# Fitting a nanobody to the helices of FlgN

The site on FlgN, a flagellar biosynthesis protein from Alteromonadaceae, mixes greasy helical surface with charged side chains. A binder must cover the first without stranding the second away from water. None of these binders has been made or assayed; all structures and outcomes are computed.

Target sequence: MSELIKAIKIQFDHLENLIQALDAELHLISTRDAEALINLLKNKEELLTNIQQQDDAISQVFNATSEQERTSDEVTALFEQAKKLVSECEYRTKINQTAVEQGQLRLEHLRTLLLESRAKESMTYDKSGKARGGKSGRGISA

Starting nanobody: DVQLQESGGGLVQAGGSLRLSCAASGSLSEFIRTGWWRQAPGKEREFVARILLVDFIRLADSVKGRFTISIDSAENTLALQMNRLKPEDTAVYYCFATSYYGYWGQGTQVTVSS

Folding the sequences together gives this model.
Amino acid sequence: MSELIKAIKIQFDHLENLIQALDAELHLISTRDAEALINLLKNKEELLTNIQQQDDAISQVFNATSEQERTSDEVTALFEQAKKLVSECEYRTKINQTAVEQGQLRLEHLRTLLLESRAKESMTYDKSGKARGGKSGRGISA
Amino acid sequence: DVQLQESGGGLVQAGGSLRLSCAASGSLSEFIRTGWWRQAPGKEREFVARILLVDFIRLADSVKGRFTISIDSAENTLALQMNRLKPEDTAVYYCFATSYYGYWGQGTQVTVSS
């Protein structure tokens, strides 16, 4: 099995885990469970970091892979599947952002909880609703 | 292959603003990351800002509070709004987009005079 295919499949696992986290996030936004949401956001930050790191790893392997292998039917099918997973993540992210903006979970309440748990240094909603983003810039760097 | 083209660079006085735009030949929503890097004369290329999965924004510490990054899905463009520019922001700014391998634009020059 090529190194490129192995690397892409690792990214599939990360993206599928992120899809599950985004589904759980919407549920927690809808039920206003702010404490559980804070814990989920920590897990989501780790997943986003892993996705970025794996994207870099795939890039390195891809650059070392022959053009014939890069364009093979098998690799092409994997890239098409990857596009679907990325689209699923983006769709759910937009839904969750809309849910926050419509006031299902007020940003001020979440900000208060994050400040109270700040010793853990983990979470932000810096660009979605009212952009309390100044505090968010150091926590989630994915 | 995806092609990226930057625009909006130029000469501006310190304290001024510029808005860079990056047009893509493919859909920007298919990329895991899109963003901006810059390279000043004699220095290595450095990170400026990126969007992960259309919504997860990171900015370099040196530009936080001054720069804003966004995607216009309708026009399929990536934008970098640069406010309160400083001479140290002078560089060639490169658009990038990655999904399992990366694409770079040719760059656009931004020059900030004191």

Numbering is sequential along each chain rather than following an antibody scheme. Each round alters the parent sequence, the best design so far, and substitutions are always in the binder.

## Round 1: I32P, F56V, Y101D

I32 in CDR1 packs against target D55 and V86, F56 in CDR2 against target K44 and L48, and Y101 in CDR3 against target F62. Introduce these substitutions and you get a large decline in predicted binding.

No reliable pose emerges. Trimming hydrophobic contacts and placing a charge beside F62 could both contribute. The parent stays.

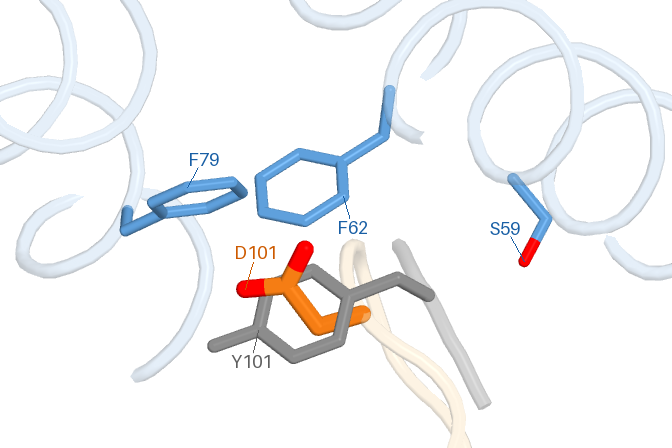
Y101D, overlaid on the parent's pose, near target S59, F62 and F79, with the old side chain gray, the new orange and target residues blue. In every panel, a dashed line is a polar contact in that particular model; the discussion ignores those that don't recur across predictions.

## Round 2: S29P, R58K, Y101F

S29 in CDR1 grazes target V86 and E90, R58 in CDR2 has no stable partner, and Y101 rests on target F62. The variant is predicted to bind worse.

Again the pose is uncertain, so contacts cannot explain the loss. Proline may constrain CDR1 unfavorably, but that is untested. The parent stays.

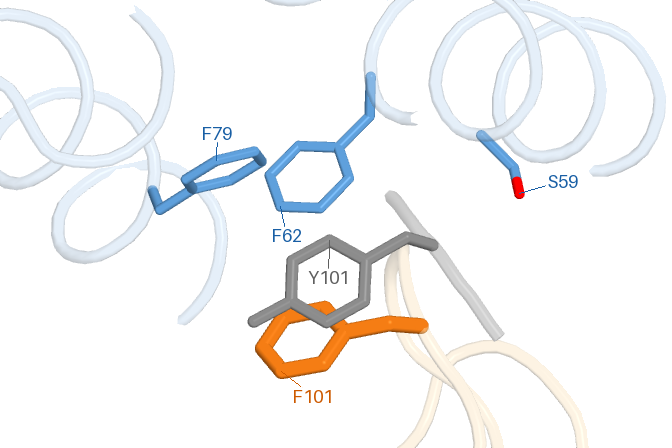
Y101F beside target S59, F62 and F79.

## Round 3: F56I, Y100G, G102A

F56 touches target K44 and L48. In CDR3, Y100 packs against target Q11, I58, F79 and A82 and makes a backbone hydrogen bond to target D55, while G102 has no steady contact. This variant looks like a better binder in the prediction.

I56 keeps L48, and A102 remains unengaged. G100 loses the ring's packing but keeps the D55 bond and adds a backbone-to-backbone bond with target S59. A closer backbone approach may help, though no substitution is isolated. All three carry forward.

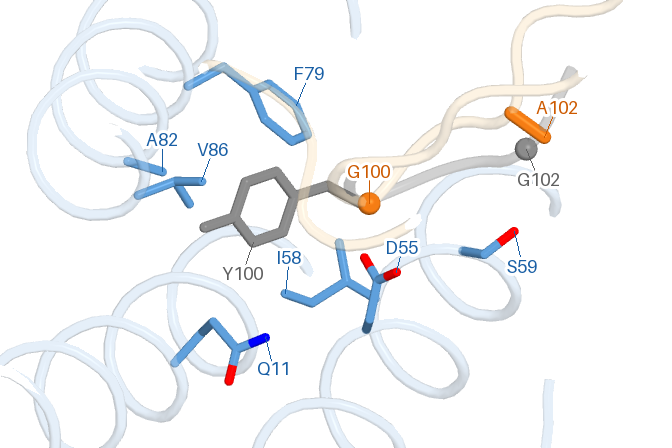
Y100G and G102A, with target residues including D55, I58, S59 and F79.

## Round 4: L28G, S29T, L52V

In CDR1, L28 brushes target E90 and S29 brushes target V86, S87 and E90. L52 in CDR2 packs against target L48. The result is a large predicted loss relative to the parent.

There is no dependable pose. Valine may fall short of L48, or glycine may loosen CDR1. None is kept.

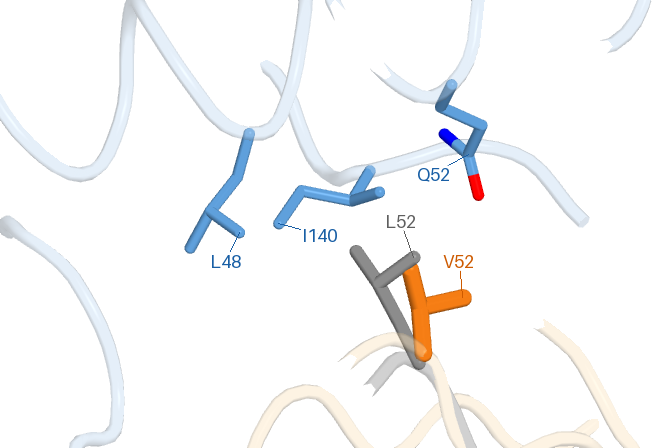
L52V, overlaid on the parent's pose, near target L48, Q52 and I140.

## Round 5: R58K, S99L, G100Y

R58 lacks a steady partner, S99 in CDR3 skims target D55 and F79, and G100 bonds through its backbone to target D55 and S59. The modelled variant engages the target about as strongly as the parent.

K58 reaches target I140, and L99 packs against target A82 and K83. Y100 regains its old packing and adds target I8, but loses the S59 bond. Gains and costs may cancel: more contact need not improve a design. The parent stays.

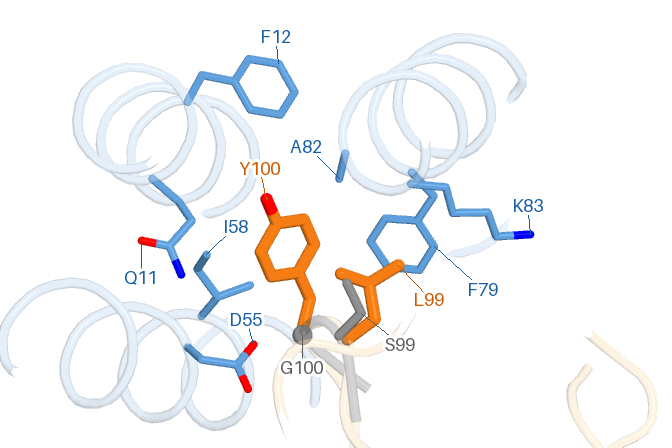
G100Y and S99L among target Q11, D55, I58, F79, A82 and K83.

## Round 6: Y101P

Let's talk about Y101P, which replaces the tyrosine resting on target F62. It is predicted to help binding greatly.

The pose shifts, and P101 contacts both target F62 and F79. Proline's compact, nonpolar ring probably fits between these aromatics while restricting the loop's backbone. This lone substitution earns the credit and joins the parent sequence.

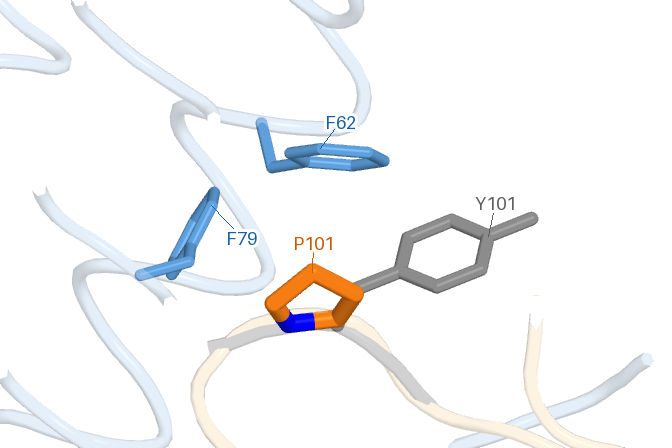
Y101P beside target F62 and F79, with the old binder laid onto the new pose.

## Round 7: L52W, L53F, I56P

In CDR2, L52 packs against target L48, L53 lightly touches target L18, L48, V86 and E90, and I56 contacts target L48 and E121. The variant is expected to bind worse.

In a shifted pose, W52 moves to target Q52, F53 covers target V86, C89 and E90, and P56 loses its partners. Binder V54 and D55 take over L48, perhaps a poorer cover for a leucine. The parent stays.

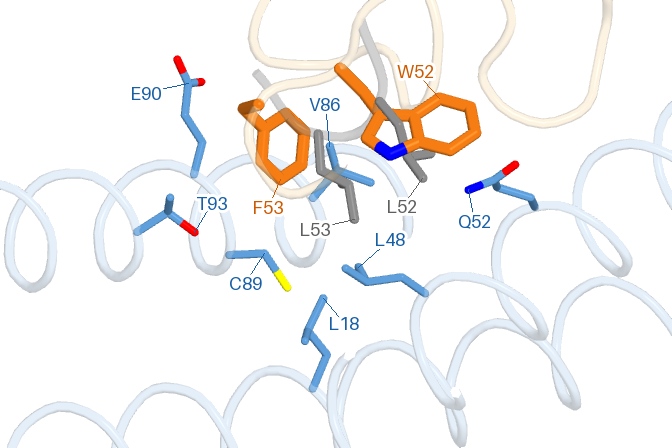
L53F and L52W near target L48, Q52, V86, C89 and E90.

## Round 8: I56G, I57L, P101E

I56 contacts target L48 and E121, neighboring I57 makes a backbone hydrogen bond to target S122, and P101 touches target F62 and F79. Computationally, this looks like a worse binder.

The pose moves, G56 and L57 have no steady contacts, and E101 keeps only F62. Lost nonpolar packing and a carboxylate beside an aromatic patch plausibly outweigh a new salt bridge from binder D55 to target K44. None carries forward.

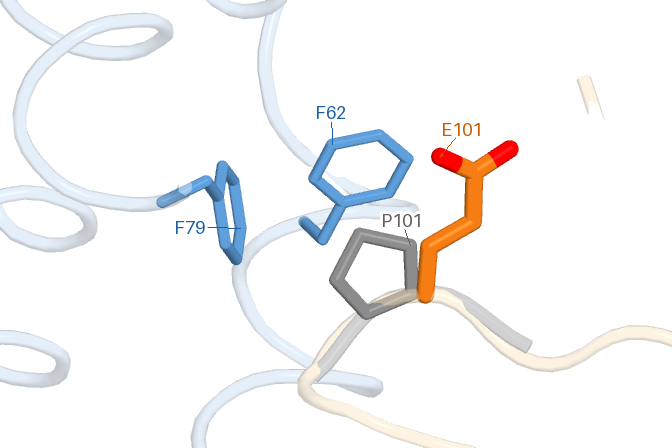
P101E beside target F62 and F79.

## Round 9: E30D, I32L, S99L

In CDR1, E30 lies against target K83, and I32 against target Q11, I51, D55 and V86. S99 only skims target D55, F79 and K83. The result is a gain in predicted binding.

With a shift in pose, D30 keeps K83, L32 keeps I51 and D55, and binder L53 gains target C89. L99 packs against F79, A82 and K83, plausibly filling space that serine leaves open. However, S99L also appeared in the neutral fifth round, so credit stays with the group. All three enter the parent sequence.

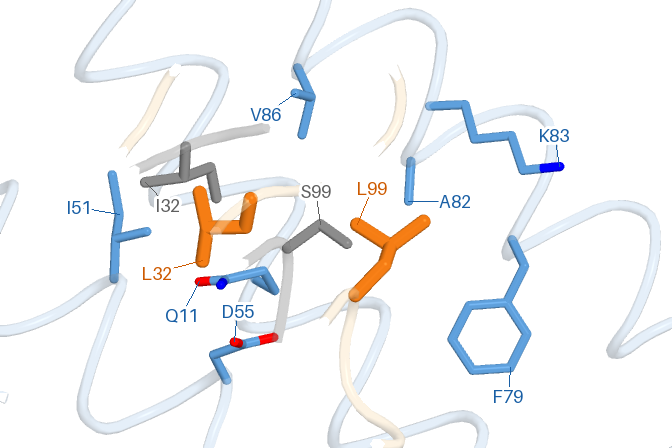
I32L and S99L near target I51, D55, F79, A82 and K83.

## Round 10: R33Y

R33 in CDR1 forms salt bridges with target D55 and D56. The modelled variant engages the target far less strongly than the parent.

Y33 instead packs against and hydrogen-bonds to target Q52. The pose shifts and binder L99 loses target F79. A neutral ring cannot balance the acidic pair, which likely explains the loss. R33 stays.

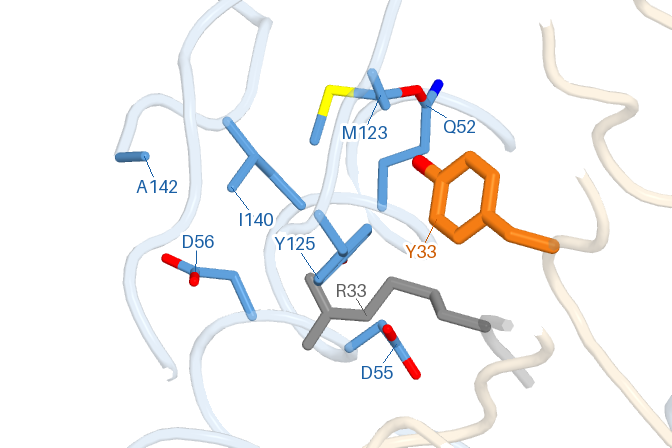
R33Y near target Q52, D55 and D56.

## Round 11: R58Y, G100K, P101H

R58 touches target S141, G100 bonds to target D55, and P101 packs against target F62 and F79. Introduce these changes and predicted binding falls steeply.

The pose shifts, and Y58 turns to target Q52. K100 loses the D55 bond and lies against F62 and F79, while H101 touches target S59 and F62. A charge displacing proline from the aromatic patch is a plausible cost. The parent stays.

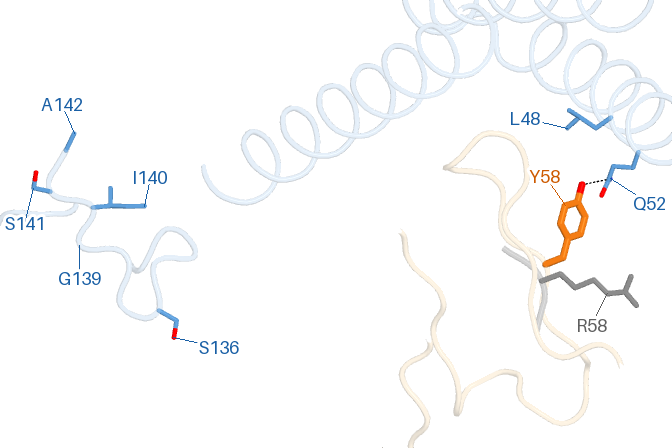
R58Y near target Q52, I140 and S141.

## Round 12: S29R, L52N, L99V

Let's talk about three changes: S29 grazes target V86, S87 and E90, L52 packs against target L48 and Q52, and L99 against target F79, A82 and K83. Together the substitutions are predicted to hurt binding badly.

No trustworthy pose remains. Exchanging one leucine for a polar residue and shortening another may weaken both hydrophobic contacts. None is retained.

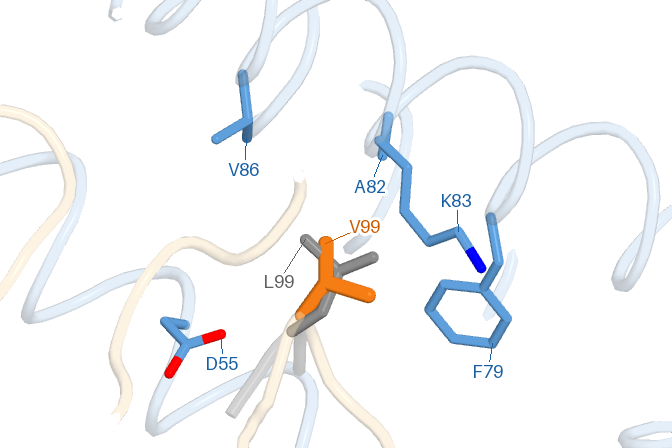
L99V near target F79, A82 and K83.

## Round 13: G100S

G100 contributes a backbone hydrogen bond to target D55. The G100S variant is predicted to bind worse.

Serine keeps that bond, adds others to D55 and touches target I58. Elsewhere, binder R33, D55 and I56 lose packing against target D55, T93 and L48, respectively. The local gain seems to cost fit across the interface. Size alone is no explanation, since tyrosine was tolerated here in another background. G100 stays.

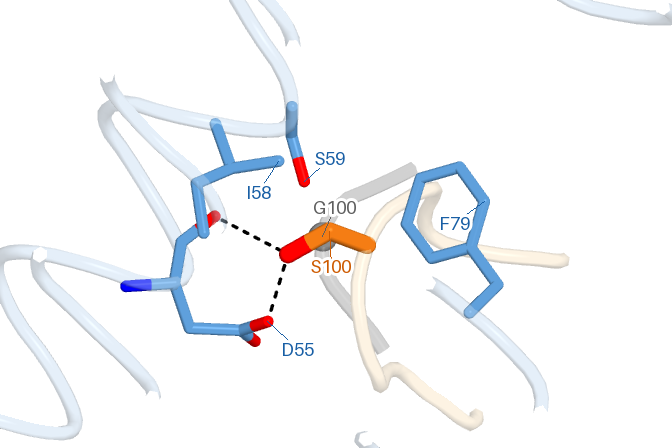
G100S near target D55, I58, S59 and F79.

## Round 14: R33E, L53Y, P101A

R33 pairs with target D55 and D56, L53 packs against target C89 and E90, and P101 against target F62 and F79. The prediction makes this look like a far worse binder.

The pose shifts and Y53 adds target L18 and L48, but A101 loses F79 and E33 only hydrogen-bonds to target Q52. Charge reversal beside the acidic pair is a likely contributor, consistent with R33Y. The parent stays.

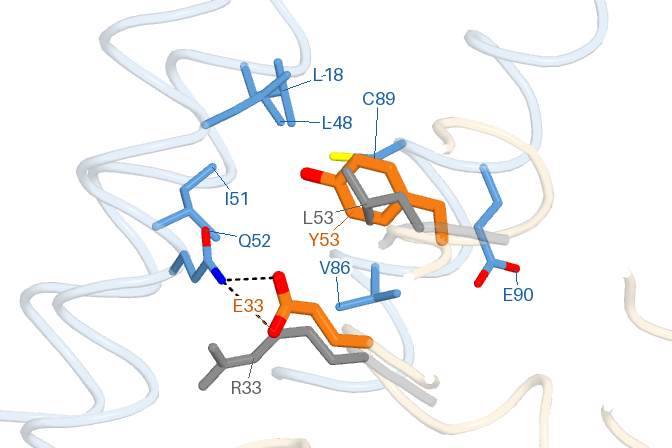
L53Y and R33E near target L18, L48, Q52, C89 and E90.

## Round 15: R33K, L53R, R58K

R33 bridges target D55 and D56, L53 touches target C89 and E90, and R58 touches target S141. The result is a predicted loss relative to the parent.

K33 preserves both salt bridges, R53 forms one with target E90, and K58 disengages. As the pose shifts, binder L52 loses target L48 and binder V54 loses E90. The added ion pairing apparently fails to repay the disturbed packing. None is kept.

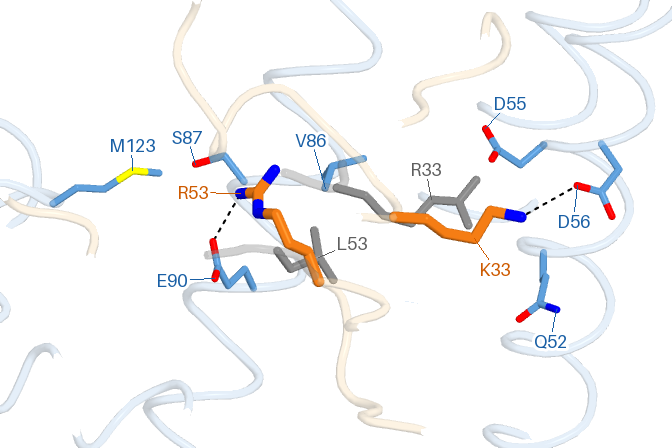
R33K and L53R near target D55, D56, V86 and E90.

## What FlgN asks of a binder

The best design comes from round 9 and is predicted to bind far better than the start, with a confident pose. It carries E30D, I32L, F56I, S99L, Y100G, Y101P and G102A.

Final sequence: DVQLQESGGGLVQAGGSLRLSCAASGSLSDFLRTGWWRQAPGKEREFVARILLVDIIRLADSVKGRFTISIDSAENTLALQMNRLKPEDTAVYYCFATLGPAYWGQGTQVTVSS

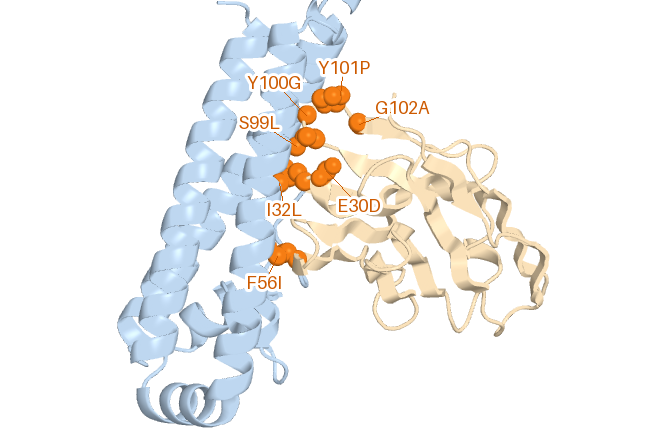
The final complex, with the target pale blue, the binder pale orange and side chains that differ from the start as orange spheres.

The predictions favor arginine at binder position 33, facing target D55 and D56, and proline at 101, against target F62 and F79. Together with glycine over serine at 100, these preferences rest on single substitutions. Binder T98 and the G100 backbone supply hydrogen bonds to target D55.

Grouped changes give weaker support for aliphatic side chains elsewhere: binder L99 against target F79, A82 and K83, binder L32 against target I51, binder L52 and I56 against target L48, and binder L53 against target C89.

The predictions argue against removing the positive charge at 33, putting charges against the aromatic patch, or adding polar contacts at the expense of existing packing.